The starting design is an antibody Fv directed at a WXG100 family type VII secretion target from Actinomycetota. Structures and changes in binding throughout come from computation, not experiment.

Target sequence: MCAPPFHRHTVAMQGGCHVLHAVMVISANLVNTTNLLDGAIADLERSIARSGWAGPARIAYDDVATEFRSRLIALVTRAQSLG

Starting design: VH: EVQLQESGPSLVKPSQTLSLTCSVTGDSVTNFYLSWIRKFPGNKLEYMGYIFLSGETYYHPSLKSRISITRDTSKNQYYLQLNSVTTEDTATYYCARGNGYYWGQGTSVTVSS VL: DIVLTQSPATLSVTPGDSVSLSCRASQSISKSLHWYQQKSHESPRLLIKYASVLQSGIPSRFSGSGSGTDFTLSINSVETEDFGMYFCQQTYLLPYTFGGGTKLEIK

A model of the two together, with the target as the first chain:
Amino acid sequence: MCAPPFHRHTVAMQGGCHVLHAVMVISANLVNTTNLLDGAIADLERSIARSGWAGPARIAYDDVATEFRSRLIALVTRAQSLG
Amino acid sequence: EVQLQESGPSLVKPSQTLSLTCSVTGDSVTNFYLSWIRKFPGNKLEYMGYIFLSGETYYHPSLKSRISITRDTSKNQYYLQLNSVTTEDTATYYCARGNGYYWGQGTSVTVSS
Amino acid sequence: DIVLTQSPATLSVTPGDSVSLSCRASQSISKSLHWYQQKSHESPRLLIKYASVLQSGIPSRFSGSGSGTDFTLSINSVETEDFGMYFCQQTYLLPYTFGGGTKLEIK
């Protein structure tokens, strides 16, 4: 939590403090989403392995799922670098 | 079956630019994103960066000022360019599908005067 | 950067032994830990995704476990074809990083 302003000269710091807080909240939500998604992906990957699904459609699924998650991780990484 | 094959010079002089090609057969570069990974002498692996289907790239911070990852969909190829190389860039370079789920054969590059 | 520490650096065993390889992360990486095998003169091969999901075509003697910071790759009854290098990789945060590897060699 940002420190309260001491004088009116800290108004610019207070505005930057609000932006920093919002970035940290967004980053925490993205991390939580990634953690939940990892659990779901692990369960799904286990089910797919058990099913024996293979072939071009399975490969296409892997490609799409992998890039989707990698895009989320890129967002999380950028958000954390701002905080 | 999808195959990834790296190619390029095996010897590059310091201060020159290293240029490598990853040729894709059995699938299209429009179907998956690609990473470049290198293995230094001593078995140390470094994730260098990626190019997404959108064309968006990521580069390892230590390389960001001198690395470029691109692709040419008409030739079904990806490219790595690393500027201003030093002997510390001596490594085996791999292109890999996704984050490293399937790797090419690798190409050995020595940087030496 | 997230550091992955693999131990031991070298593991000397006789075929038929069961072994465990360790990968420890410098911070929690949830289950975003993957295991690769690299034999001499070959490219790395993915064995296990997300700590525990065995990949198609990988023998069932391989298994993985762990979450958070401590992860284990287990090989039940090592075969001669299993000798080589083993690497862990995290994909929890960029830059993605690899462990230093464990060399599995014949005693």

Residues are numbered sequentially along each chain, not by an antibody scheme. The Fv sits on a helical surface. Heavy Y33 and F52 pack around target E67 and S70, and heavy R97 forms a salt bridge with target D63. Light Y50 lies against target I41, A42 and R69, while light L93, L94 and Y96 cover the stretch from target I73 to Q80. Each candidate is compared with the parent sequence, the best design up to that point.

## Candidate 1

Heavy S54D with light V53L ranks worse than the starting design. In CDR-H2, D54 turns a hydrogen bond to target R71 into a salt bridge, and heavy E56 also pairs with that arginine. In CDR-L2, the longer L53 adds target A42 to the valine's contacts with E45 and R46. These apparent gains do not explain the result, and neither replacement is kept.

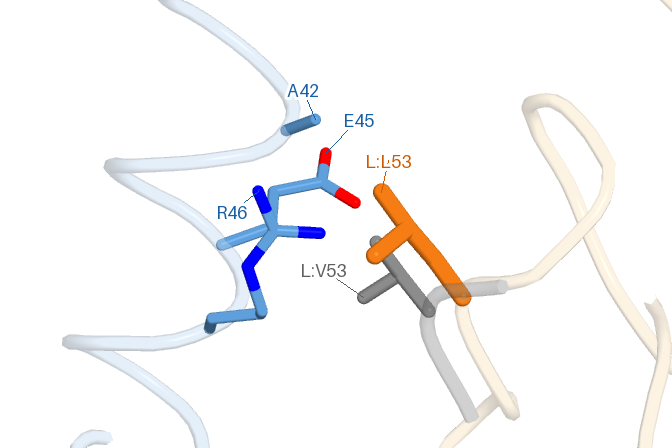
Light V53L is shown near target A42, E45 and R46, with the old side chain gray, the new one orange and target residues blue. These views use one predicted model apiece and draw its polar contacts as dashes; the text goes by what most predictions agree on, which may be fewer bonds.

## Candidate 2

Heavy Y33L and light L93V together are predicted to weaken binding greatly. The candidate cannot be placed reliably on the target. In the parent sequence, heavy Y33 in CDR-H1 packs against target T66, E67 and S70 and hydrogen-bonds to S70, a bond leucine's side chain cannot make. Valine may also fall short of target T77 and Q80, which light L93 reaches from CDR-L3. Either change could be responsible.

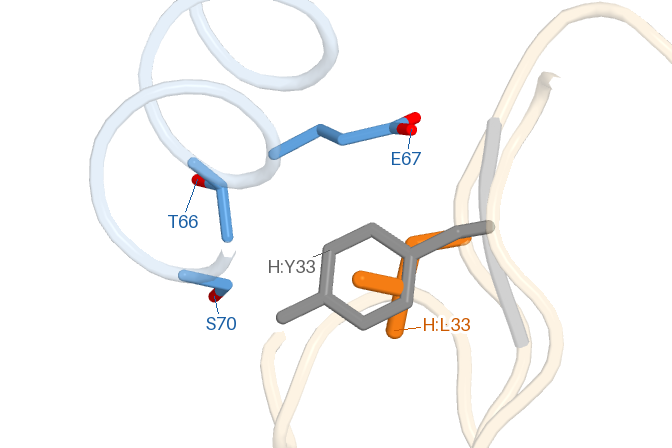
Heavy Y33L is overlaid on the parent sequence's pose beside target T66, E67 and S70.

## Candidate 3

With heavy E56A and light S32G, the design ranks far worse. No dependable binding pose emerges. Heavy E56 only grazes target R71 and R78 in the parent sequence, whereas light S32 in CDR-L1 hydrogen-bonds to target D38 and R69. Alanine removes a negative charge near the arginines, and glycine removes a side chain and may loosen the loop, but their effects cannot be separated.

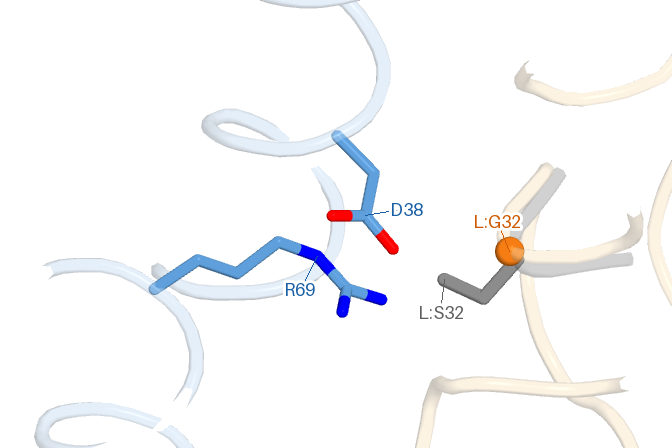
Light S32G is shown with target D38 and R69.

## Candidate 4

The modelled interaction gets weaker with heavy F52Y and light L93M. In CDR-H2, Y52 retains the ring's packing on target E67, S70 and R71 and adds hydrogen bonds to S70, while heavy E56 gains a salt bridge with R71. Light M93, however, only brushes target I73, T77 and Q80, where leucine rests against the latter two. Lost packing may outweigh the polar gains.

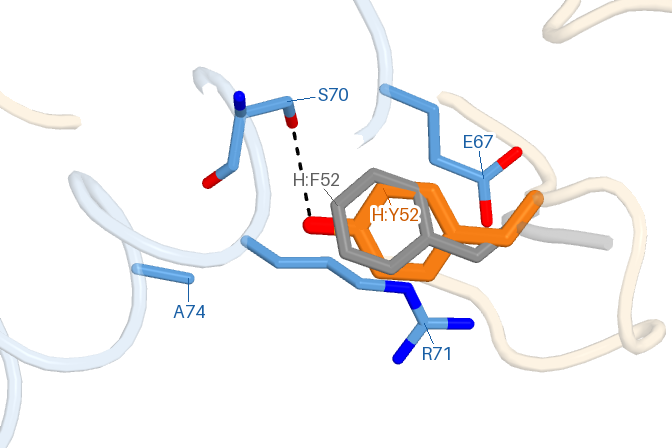
Heavy F52Y appears among target E67, S70, R71 and A74.

## Candidate 5

Light S30T with light T91D is predicted to strengthen binding. In CDR-L3, D91 preserves the backbone hydrogen bond to target R69 and adds a salt bridge, giving the arginine a complementary charge. In CDR-L1, T30 packs on target N35 and hydrogen-bonds to D38, both of which serine hardly reaches. Either could contribute, and both enter the parent sequence.

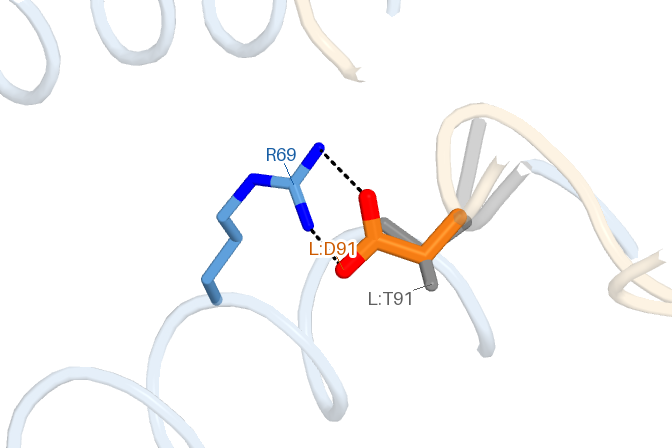
Light T91D is drawn next to target R69.

## Candidate 6

Heavy N99L, combined with light S32D, Y50D and Y96W, ranks far worse. Its placement on the target is uncertain. Light Y50D removes a CDR-L2 ring that spans target I41, A42, E45 and R69, and both new aspartates would lie near acidic target residues, D38 and E45. Light W96 adds bulk against target I73, as heavy L99 may near target T66. Repulsion, crowding and lost packing are all plausible causes.

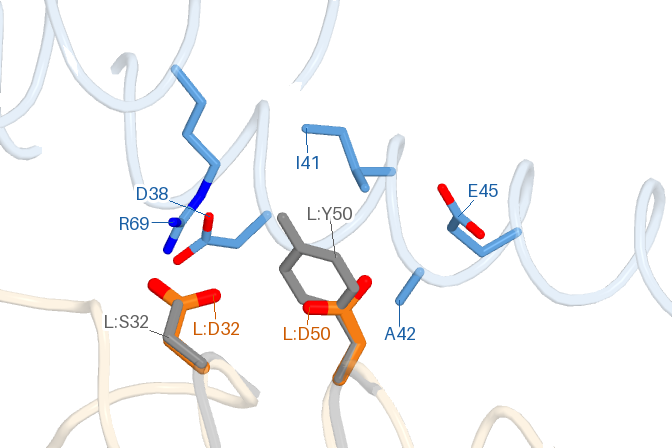
Light Y50D and S32D are superimposed on the parent sequence's pose with target D38, I41, A42, E45 and R69.

## Candidate 7

Heavy S54L plus heavy R97D is expected to hurt considerably. The model finds no convincing pose. Leucine cannot keep the serine's hydrogen bond to target R71. In CDR-H3, R97D replaces the salt-bridge partner of target D63 with a like charge. That reversal is the likelier cause, although this pair does not isolate it.

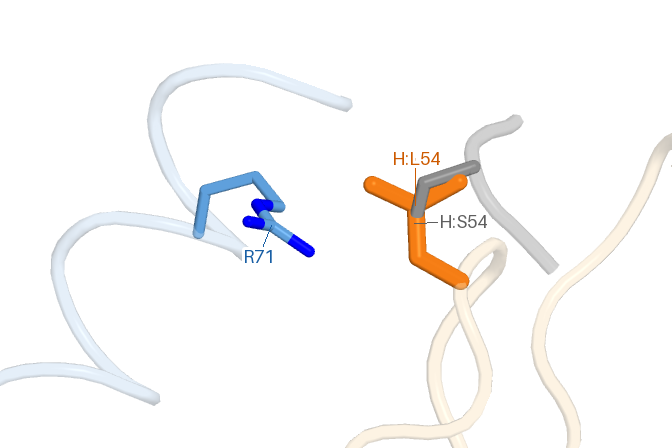
Heavy S54L is shown beside target R71.

## Candidate 8

Light T30L, Y50R, Y92F and Y96R make the modelled interaction much weaker. The complex has no trustworthy pose. T30L and Y92F remove hydroxyls that hydrogen-bond to target D38 and N35, respectively. The arginines displace rings that pack around target R69 and I73, and R50 could repel R69. No single replacement can be blamed.

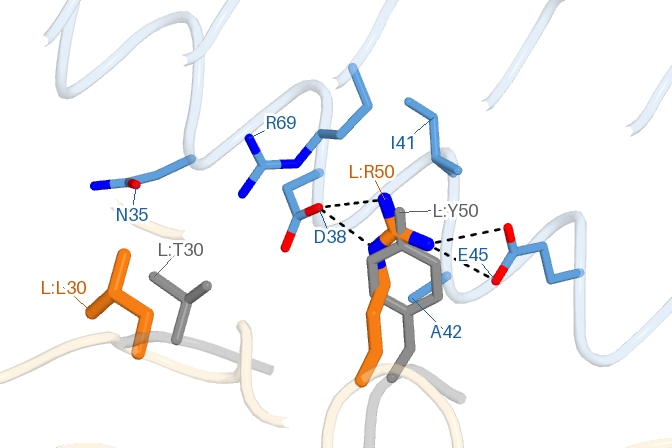
Light Y50R and T30L appear with target N35, D38, I41, A42, E45 and R69.

## Candidate 9

Pairing heavy F52H with light Y50N ranks far worse. Heavy H52 still packs on target E67, S70 and R71 and adds a hydrogen bond to S70. Light N50 hydrogen-bonds to target E45 but gives up all the tyrosine's packing and its bond to R69. Heavy Y33, heavy S54 and light T30 also lose hydrogen bonds. A small polar side chain seems a poor substitute for the broad ring at light 50, though the histidine may share responsibility. The parent sequence remains candidate 5.

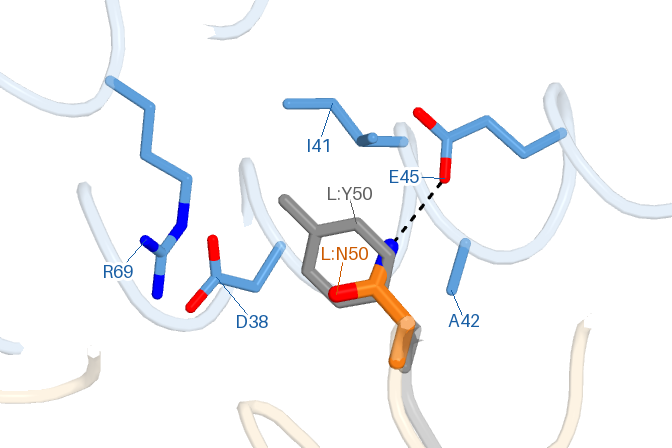
Light Y50N is drawn among target D38, I41, A42, E45 and R69.

## Candidate 10

Heavy Y101R together with light Y92R ranks better. In CDR-H3, R101 leaves the tyrosine's contacts with target D63 and T66 to pack on D62 and form a salt bridge with E45, despite the nearby positive charge of target R58. Light K49 loses both its own bridge to E45 and its proximity to R58. In CDR-L3, R92 keeps a hydrogen bond to target N35 and adds others to T34 and the V31 backbone. Arginine's reach and multiple donors appear to suit both sites, and the pair is carried forward.

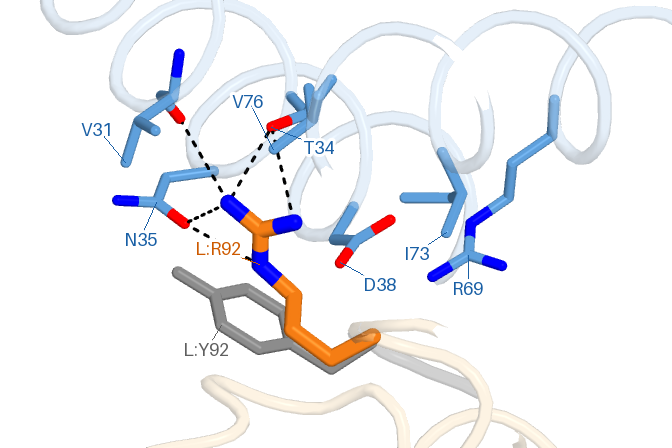
Light Y92R is shown with target V31, T34, N35, D38, R69, I73 and V76.

## Candidate 11

Heavy S54L with light I29V leaves predicted binding about the same. Heavy L54 loses the hydrogen bond to target R71 and only skims it, while light 29 in CDR-L1 makes no sustained target contact in either form. The serine's bond thus looks dispensable, which points further to heavy R97D in candidate 7. The parent sequence is retained.

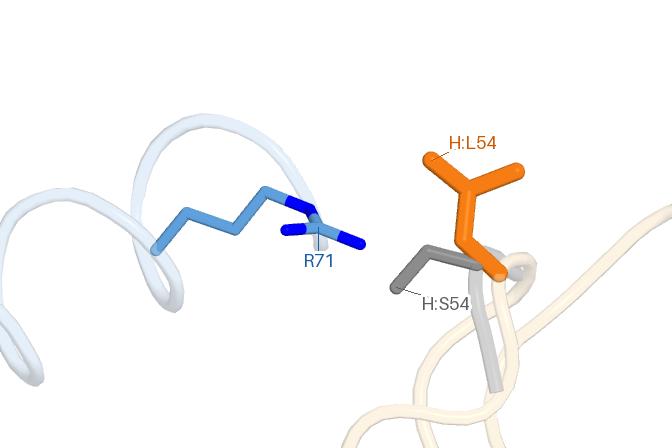
Heavy S54L is pictured against target R71.

## Candidate 12

Heavy G98T and light R92H are expected to hurt. Light H92 exchanges the arginine's hydrogen bonds to target V31, T34 and N35 for one to D38. In CDR-H3, T98 packs on target T66, which glycine scarcely meets. Heavy R101 gains a salt bridge with target D62 and light L94 packs on target I73, but light K31 approaches the like-charged target R46. Histidine's shorter reach or a restricted heavy loop could account for the decline.

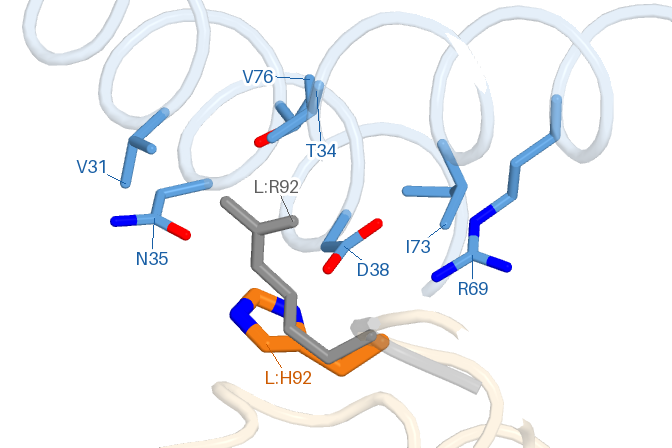
Light R92H appears with target V31, T34, N35, D38, R69, I73 and V76.

## Candidate 13

Predicted binding weakens sharply with heavy F52N, S54Y, G98W and R101N. No pose can be assigned with confidence. N52 removes the ring lying on target E67, S70 and R71, and N101 removes the charge paired with target E45. Y54 and W98 introduce large rings near target R71 and T66, possibly crowding the interface. Their individual effects are unresolved.

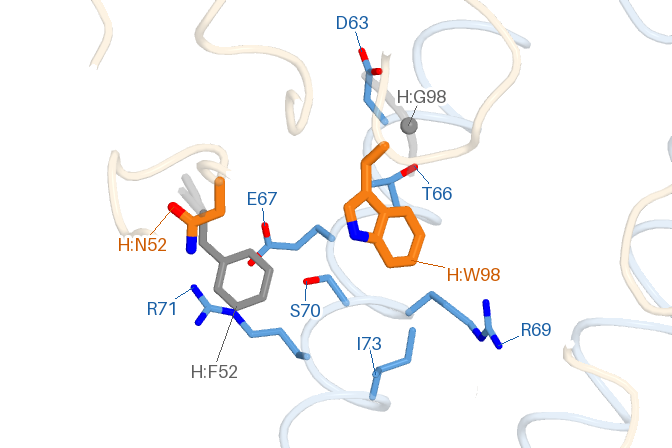
Heavy F52N and G98W are shown with target D63, T66, E67, R69, S70, R71 and I73.

## Candidate 14

Heavy F32H and N99G, with light K31I and S32A, are expected to help. In CDR-H3, G99 trades packing on target T66 for a backbone hydrogen bond, and neighbouring G98 gains one to target D63. Removing the side chain may let the loop settle closer. Heavy H32 in CDR-H1 makes little contact with D63, but heavy Y33 now packs there and heavy D27 no longer sits near its like charge. Heavy V2 also reaches target I59.

In CDR-L1, I31 packs on target D38, whereas lysine only grazes A42. Light A32 loses the hydrogen bonds to target D38 and R69, and light T30 loses its hold on N35 and D38, so these contacts appear nonessential. All four replacements join the parent sequence, with none individually credited.

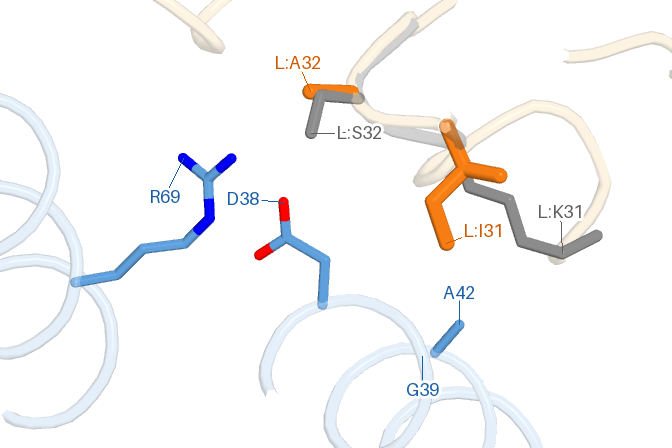
Light S32A and K31I are drawn beside target D38, G39, A42 and R69.

## Candidate 15

Heavy F52I with heavy S54L ranks about level with the parent sequence. I52 packs on target E67 and R71 but misses S70, and L54 again gives up the hydrogen bond to R71. Heavy Y33 loses its bond to target S70 and its packing on D63, and heavy L53 packs less on E67. The contacts do not explain why these losses are tolerated, but an aromatic ring at heavy 52 seems optional. Neither replacement is adopted.

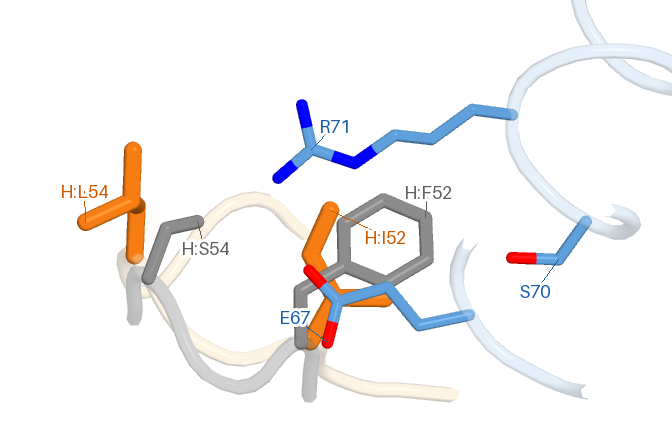
Heavy F52I and S54L appear with target E67, S70 and R71.

## Candidate 16

Heavy G26A, Y33Q and R101Y, with light Q55N, leave the modelled interaction essentially unchanged. Heavy Q33 forgoes the ring's packing but hydrogen-bonds to target E67 and S70, which the leucine side chain of candidate 2 could not do. Heavy Y101 replaces salt bridges to target E45 and D62 with packing on both and a hydrogen bond to E45. Heavy A26 and light N55 make no lasting target contact. Heavy H32 gains packing on target D63 as heavy G98 loses its bond there. These exchanges may balance out, and the parent sequence stands.

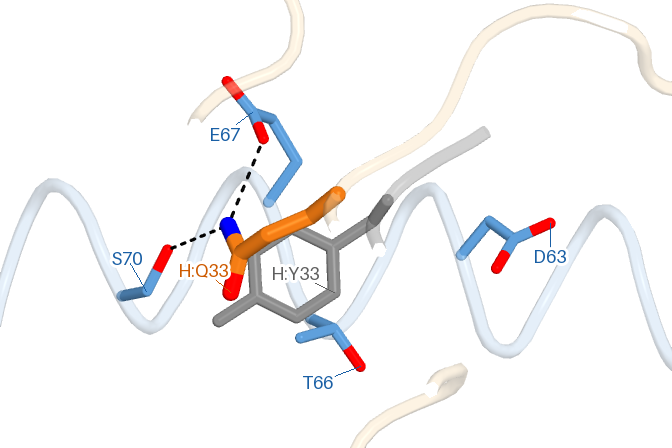
Heavy Y33Q is shown with target D63, T66, E67 and S70.

## Final design and target preferences

Candidate 14 is the best design overall and ranks far better than the start, with a confidently predicted interface. It carries heavy F32H, N99G and Y101R, and light S30T, K31I, S32A, T91D and Y92R.

Final design: VH: EVQLQESGPSLVKPSQTLSLTCSVTGDSVTNHYLSWIRKFPGNKLEYMGYIFLSGETYYHPSLKSRISITRDTSKNQYYLQLNSVTTEDTATYYCARGGGRYWGQGTSVTVSS VL: DIVLTQSPATLSVTPGDSVSLSCRASQSITIALHWYQQKSHESPRLLIKYASVLQSGIPSRFSGSGSGTDFTLSINSVETEDFGMYFCQQDRLLPYTFGGGTKLEIK

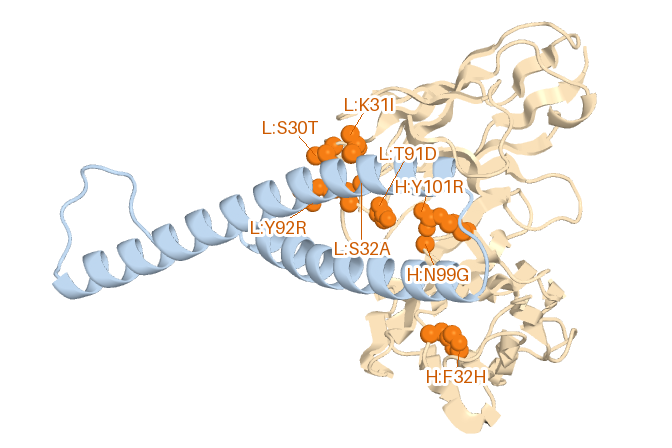
The final complex shows the target in pale blue and the binder in pale orange, with side chains that differ from the start as orange spheres.

Because replacements come in groups, preferences at single positions are inferences. The predictions favor complementary charges at heavy R97, opposite target D63, and light D91, opposite target R69. Light Y50 supplies a broad ring over target I41, A42 and R69, and every candidate replacing it ranks far worse. Light R92 provides a long hydrogen-bond donor toward target N35, while light L93, L94 and Y96 provide hydrophobic cover from target I73 to Q80. Glycines at heavy 98 and 99 appear to let the backbone meet target D63 and T66.

Other positions allow some choice. Heavy 33 accommodates tyrosine or glutamine, both able to hydrogen-bond to target S70. Heavy 52 accepts phenylalanine or isoleucine, heavy 54 serine or leucine, and heavy 101 arginine or tyrosine near target E45 and D62. Light 32 appears to suit a small neutral side chain, serine or alanine.

The predictions argue against acidic side chains facing target D38 or D63, bulk at heavy 98 and 99, and giving up packing at light 50 or 93 in return for extra hydrogen bonds.